# Designing a minibinder against a DUF503 domain-containing protein

The target is a DUF503 domain-containing protein from Actinomycetota.

Target sequence: MYAAALRLEIRIPEARSLKDKRRIVKGLMGSLAGAFPVAVSEVGFQDQWQRATLGAALVAPQAGQLERIIHSVQHALRERPDIELLEVGISYLEER

Starting binder: MKKKFEINVKQLIEDPDERSEKILEIAEILKKAPKDQKKAVKKAVKFLQKEAPKDLEITYKEI

Modelled complex:
């Protein structure tokens, strides 16, 4: 059993207000959690309208499955025209 | 009520090692997750509860 934490640094260039940013981020989190077996939350830049740090957490029985899900999440983010993916940080945890 | 689950983390570790830091990182993400993500959150919490050292207690409660 493996776990990963993704740190997703994003920019939202078209957000015009904090309310607008929150709507976009909420939709993004729902899309990721609906398409992939991940838990997604906003963990940074909550008070800025063009930046967000999202955290995504997942578990998988095999490392290959974990890696495929991680790649799919990154691909889905890079395909979105309304956000810019600035950086991805990944932390891995293997069961003992 | 809006709460569908609650996660509490009790840490007695003064200087957590690298593995404990990763567990805490995942726990933070899960604690802040929107309440409609219960299935993914519960699965990850069970992994953390199994892997956490005894001075790091993670509890999960449905509301």
């Amino acid at each position: 059993m493996y776990a990963a934490a993704l740190r997703l640094e994003i920019r939202i260039p078209e957000a015009r207000s904090l309310k607008d940013k929150r709507r976009i981020v909420k939709g993004l989190m729902g899309s990721l959690a609906g398409a992939f077996p991940v838990a997604v939350s906003e963990v940074g830049f909550q008070d800025q309208w063009q930046r967000a740090t999202l955290g995504a957490a997942l578990v998988a029985p095999q490392a290959g499955q974990l890696e495929r899900i991680i790649h799919s999440v990154q691909h889905a983010l890079r395909e979105r025209p309304d956000i810019e993916l600035l950086e991805v940080g990944i932390s891995y945890l293997e069961e003992r | 009520m809006k709460k569908k689950f609650e996660i509490n983390v009790k840490q007695l570790i003064e200087d957590p090692d690298e593995r404990s830091e990763k567990i805490l990182e995942i726990a933070e993400i899960l604690k802040k997750a929107p309440k409609d993500q219960k299935k993914a959150v519960k699965k990850a919490v069970k992994f953390l509860q199994k892997e956490a050292p005894k001075d790091l207690e993670i509890t999960y409660k449905e509301i």

All structures and binding outcomes here are computer predictions, judged by how a model scores the interface, and none is measured.

1. Problem: Binder A44, in the second helix, grazes target V59, while binder Y60, in the second strand, has no lasting target contact. What does A44->I/Y60->F do? Solution: It scores far below the starting design, which remains the running best. The model cannot place this variant reliably, and neither substitution can be blamed separately.

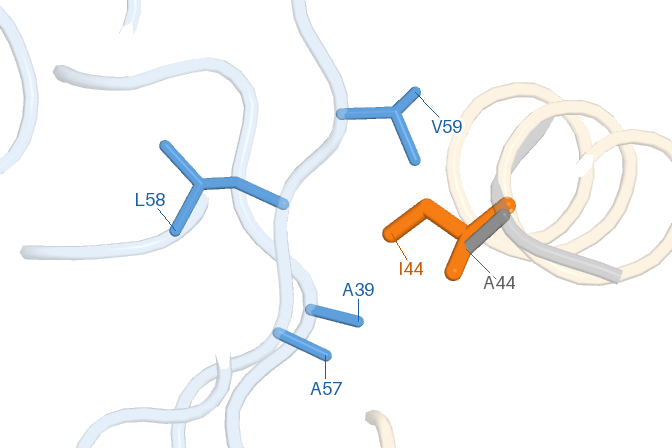
A44->I overlaid on the earlier pose near target A39, A57, L58 and V59, with the old side chain gray, the new one orange and target residues blue. Dashes in these pictures mark polar contacts in a single prediction; the text goes by what most predictions agree on, which may be fewer bonds.

2. Problem: Binder M1, at the chain's start, makes no stable contact with the target. Does M1->G matter? Solution: The modelled interaction gets stronger, and G1 is carried forward. Glycine makes no stable contact either, so the contacts leave this gain unexplained.

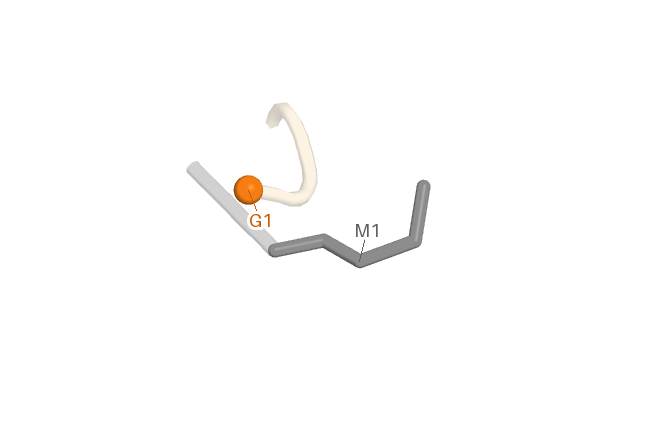
M1->G, with no target residue close enough to draw.

3. Problem: Binder K4 lies in a loop off the interface. What follows from reversing its charge with K4->E? Solution: The variant scores level with the running best and is not kept. E4 also stays off the target, which probably makes its charge unimportant.

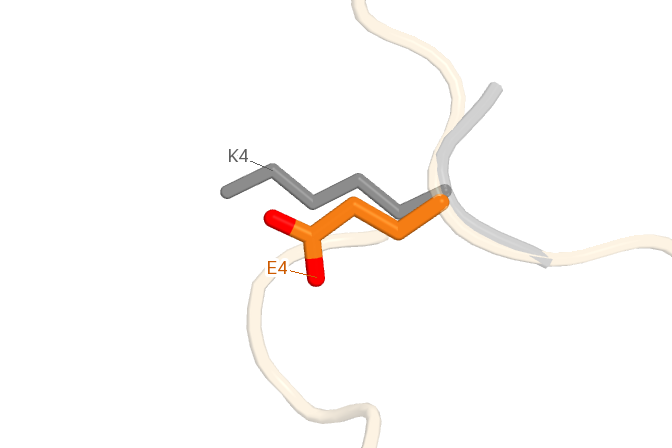
K4->E, with no target residue within drawing range.

4. Problem: Binder loop residue Q37 touches target A33 and V40 and hydrogen-bonds to the V40 backbone. Binder K43, in the second helix, rests on target V59. How does Q37->N/K43->R fare? Solution: Predicted binding is essentially unchanged, and the running best stays. N37 keeps the hydrogen bond while touching target A39, and R43 still meets V59, so these similar side chains apparently do the same jobs.

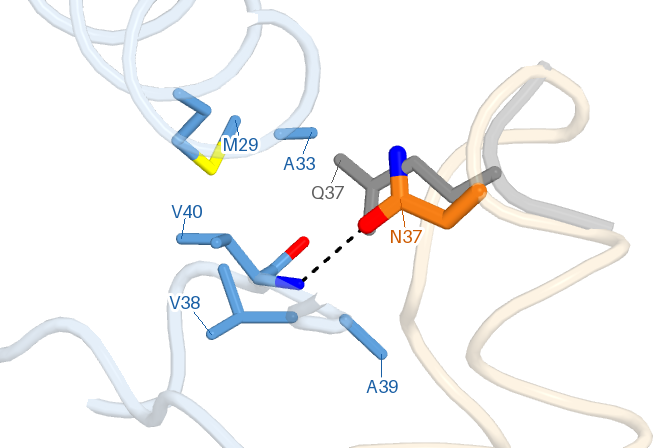
Q37->N beside target M29, A33, V38, A39 and V40.

5. Problem: In the binder's second helix, A40 touches target V38 and A39, while F47 covers target M1, Y2, A3, V59, L93 and E95. What about A40->I/F47->M? Solution: The pair is far inferior by the score and is dropped. I40 additionally reaches target P37, but M47 loses target E95, and binder K50 loses its salt bridge to that glutamate. The lost charge pair or extra bulk at position 40 may be responsible, but this step cannot separate them.

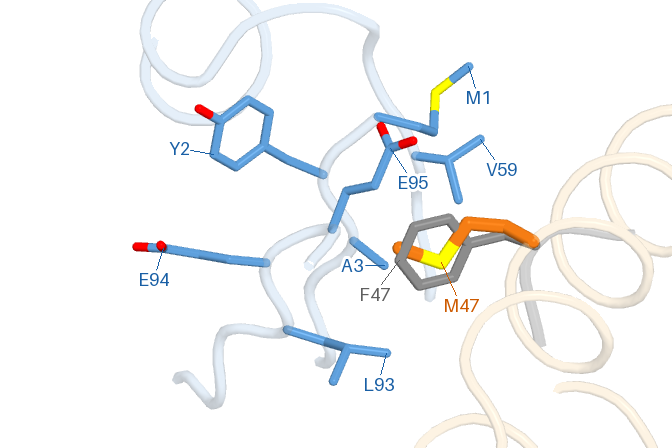
F47->M among target M1, Y2, A3, V59, L93 and E95.

6. Problem: Binder Q37 meets target A33 and hydrogen-bonds to target V40. What happens with the aromatic substitution Q37->F? Solution: It is predicted to weaken binding, so Q37 stays. The ring lies against target M29, A33, A39 and V40, but the hydrogen bond is gone. Added nonpolar contact seems not to repay that loss.

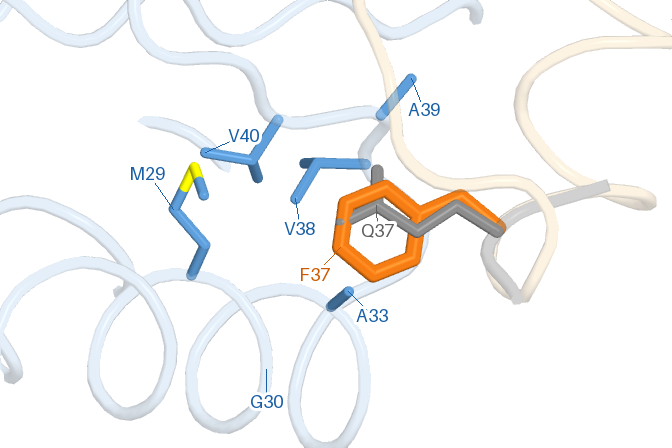
Q37->F near target M29, A33, A39 and V40.

7. Problem: Binder R19, in the first helix, touches target L93 and the similarly charged R96, and hydrogen-bonds to the target E94 backbone. How does R19->D compare? Solution: The modelled interaction gets much weaker, and R19 is retained. D19 touches only L93. Binder I26 gains target A5, but binder A40 loses target V38 and binder F47 loses target E95. Arginine's reach and hydrogen bond probably outweigh any repulsion from R96.

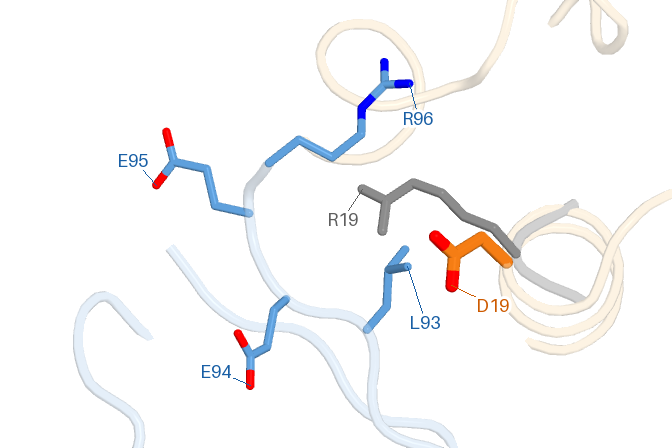
R19->D beside target L93, E94, E95 and R96.

8. Problem: Binder S20, in the first helix, has no stable target contact, and binder A44 only brushes target V59. What does S20->T/A44->I bring? Solution: It scores above the running best, and both substitutions are carried forward. I44 nestles against target A57, L58 and V59, although binder A40 loses target V38 and binder F47 loses target Y2. T20 stays off the target, so fuller hydrophobic packing by I44 is a plausible reason, though no variant isolates it. The loss in step 1 therefore seems to depend on isoleucine's accompanying residues, perhaps F60.

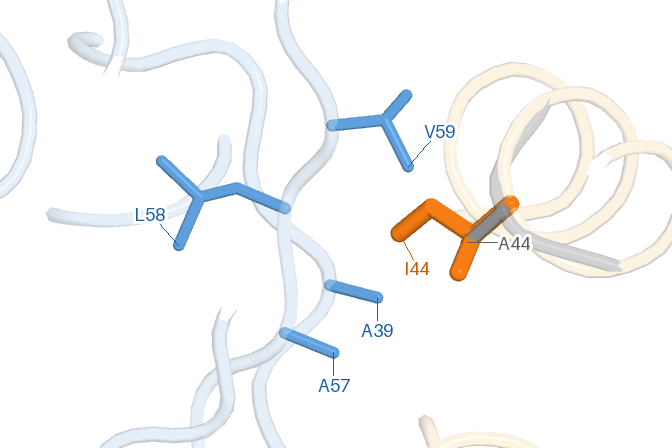
A44->I beside target A39, A57, L58 and V59.

9. Problem: Binder loop residues K4 and K54 both lack lasting target contacts. Does K4->E/K54->D shift the prediction? Solution: The score is about the same, and the running best stands. Neither new acid engages the target, which likely explains the indifference.

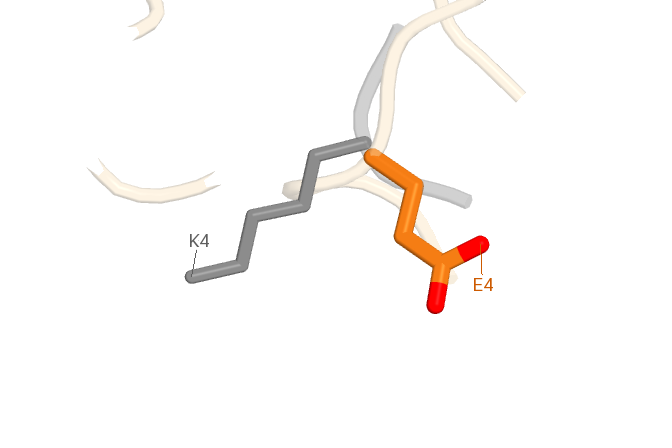
K4->E, with no target residue near enough to show.

10. Problem: Binder K22, in the first helix, hydrogen-bonds to the backbone of target Y92. What is the effect of K22->Q? Solution: The modelled interaction holds steady, and K22 stays. Q22 makes the same bond, and binder F47 regains target Y2. A hydrogen-bonding side chain appears sufficient here, even without a charge.

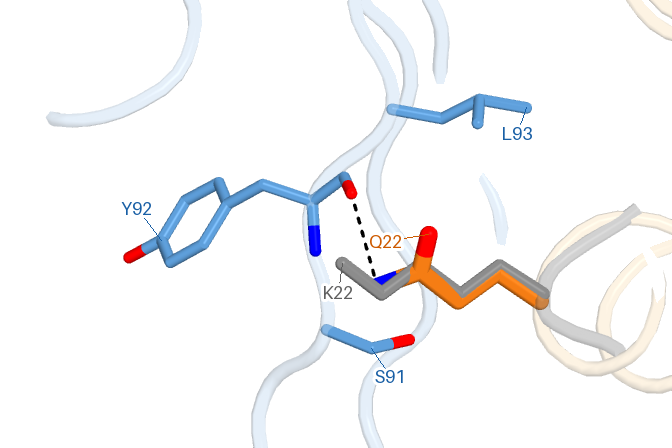
K22->Q next to target S91, Y92 and L93.

11. Problem: Binder F47 now spans target M1, A3, V59, L93 and E95. Where does F47->V land? Solution: It roughly ties with the running best and is not adopted. V47 keeps only M1 and V59, while binder E51 shifts its packing from target E95 to L93 and binder I26 reaches target A4. These adjustments may compensate for the ring, whose loss alone is thus unlikely to explain step 5.

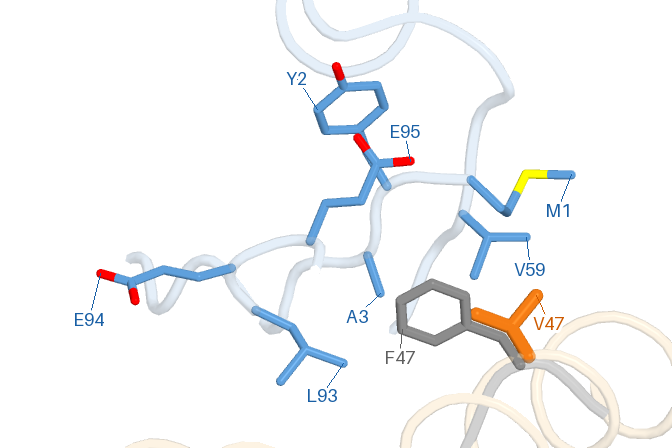
F47->V among target M1, A3, V59, L93 and E95.

12. Problem: Binder Q37 lies against target A33, A39 and V40, bonding to the V40 backbone. What does Q37->D do? Solution: It is predicted to weaken binding greatly and is discarded. D37 holds no stable target contact. Since the similarly sized asparagine is tolerated in step 4, the likely cause is the negative charge or the missing amide hydrogen-bond donor.

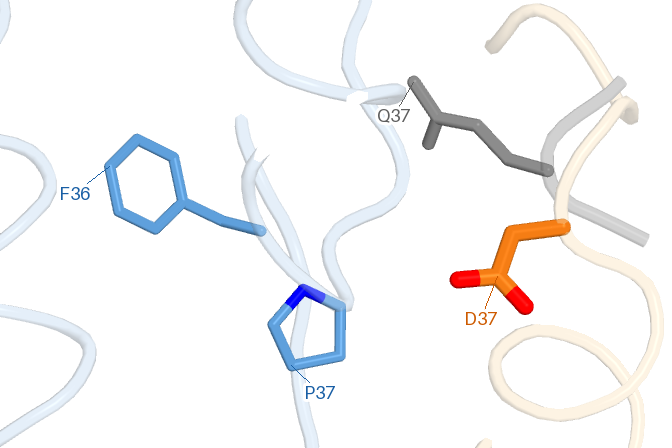
Q37->D, with the old binder overlaid on the new pose, near target F36 and P37.

13. Problem: Binder L30, in the first helix, lightly contacts target A39 and A57. How does L30->I compare? Solution: The two are comparable by the score, so L30 remains. I30 brushes the same alanines, suggesting that either hydrophobic isomer fits.

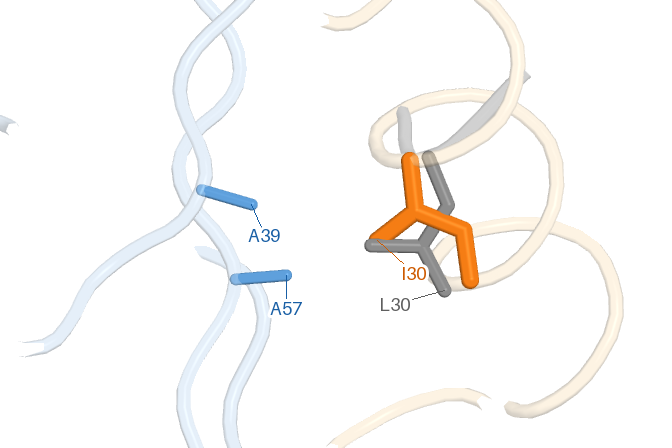
L30->I near target A39 and A57.

14. Problem: Given binder L30's light contact with target A39 and A57, what about L30->N? Solution: It scores far below the running best and is rejected. No reliable binding arrangement emerges. Because isoleucine is tolerated, the position probably needs a nonpolar side chain, perhaps to support the binder's own core.

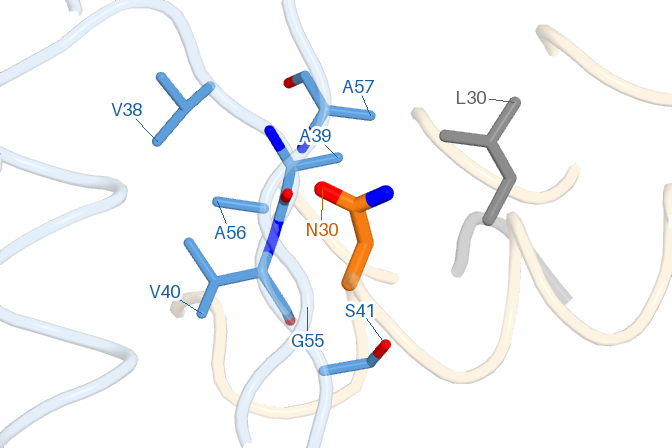
L30->N overlaid on the earlier pose near target A39, S41 and A57.

15. Problem: Binder K32, in the first helix, touches target V43. Binder E51, in the second, lies against the like-charged target E95 and hydrogen-bonds to the target R96 backbone. What follows from K32->P/E51->P? Solution: The variant is far inferior by the score and is set aside. The model finds no dependable placement. Proline lacks the backbone hydrogen that helices rely on, so either substitution could distort the fold.

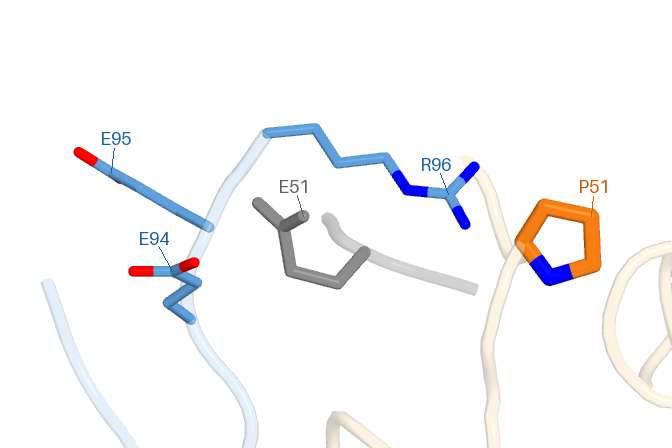
E51->P overlaid on the earlier pose beside target E94, E95 and R96.

16. Problem: Binder I29, in the first helix, sits on target G55, A56 and A57, and its backbone hydrogen-bonds to target S41. Does I29->V change anything? Solution: Predicted binding stays much the same, and I29 is kept. V29 preserves all these contacts, so a smaller branched side chain seems adequate for this patch of small residues.

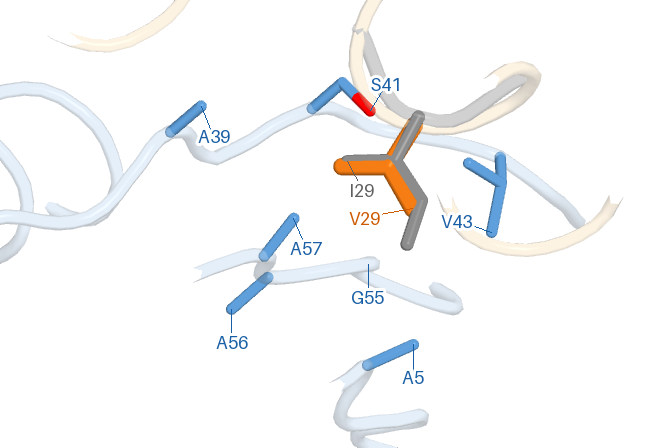
I29->V beside target S41, G55, A56 and A57.

17. Problem: Binder I29 covers target G55 to A57, and binder Q37 bonds to target V40. How does I29->M/Q37->R fare? Solution: The modelled interaction gets far weaker, leaving the running best in place. The complex is too uncertain for contacts to be read. Either longer side chain might fit poorly, but neither is tested alone.

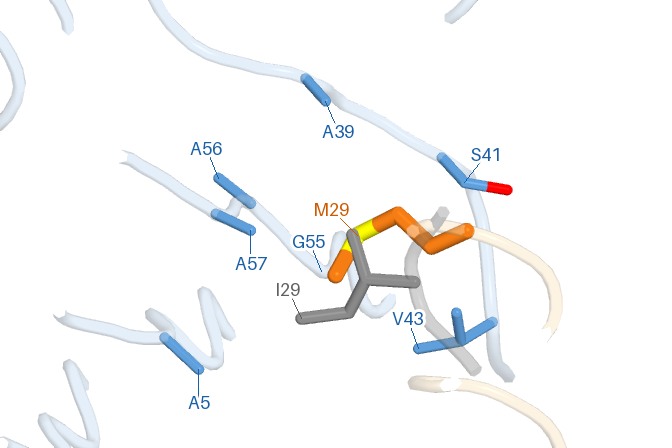
I29->M near target A5, S41, G55, A56 and A57.

The overall best design comes from step 8, carries M1->G/S20->T/A44->I and scores above the start, with a confidently predicted interface.

Final binder: GKKKFEINVKQLIEDPDERTEKILEIAEILKKAPKDQKKAVKKIVKFLQKEAPKDLEITYKEI

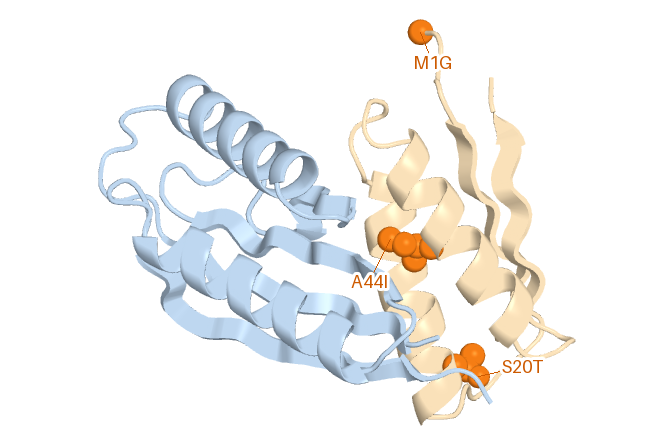
The final complex, with the target pale blue, the binder pale orange and side chains that differ from the start as orange spheres.

What does this target want from a binder? The predictions favor nonpolar side chains against the target strand from G55 to V59: isoleucine or valine at binder position 29, leucine or isoleucine at 30, and isoleucine at 44, at least alongside T20. Binder position 47 accepts phenylalanine or valine. They also favor hydrogen bonds to the target's backbone, from arginine at binder position 19, lysine or glutamine at 22, and a neutral amide at 37. Binder G1 is favored for reasons the contacts do not reveal.

In the binder, the predictions argue against aspartate at 19 or 37, phenylalanine at 37 and asparagine at 30. They also disfavor the helix prolines of K32->P/E51->P and the pairs A44->I/Y60->F, A40->I/F47->M and I29->M/Q37->R, although each substitution's share in those losses remains unresolved.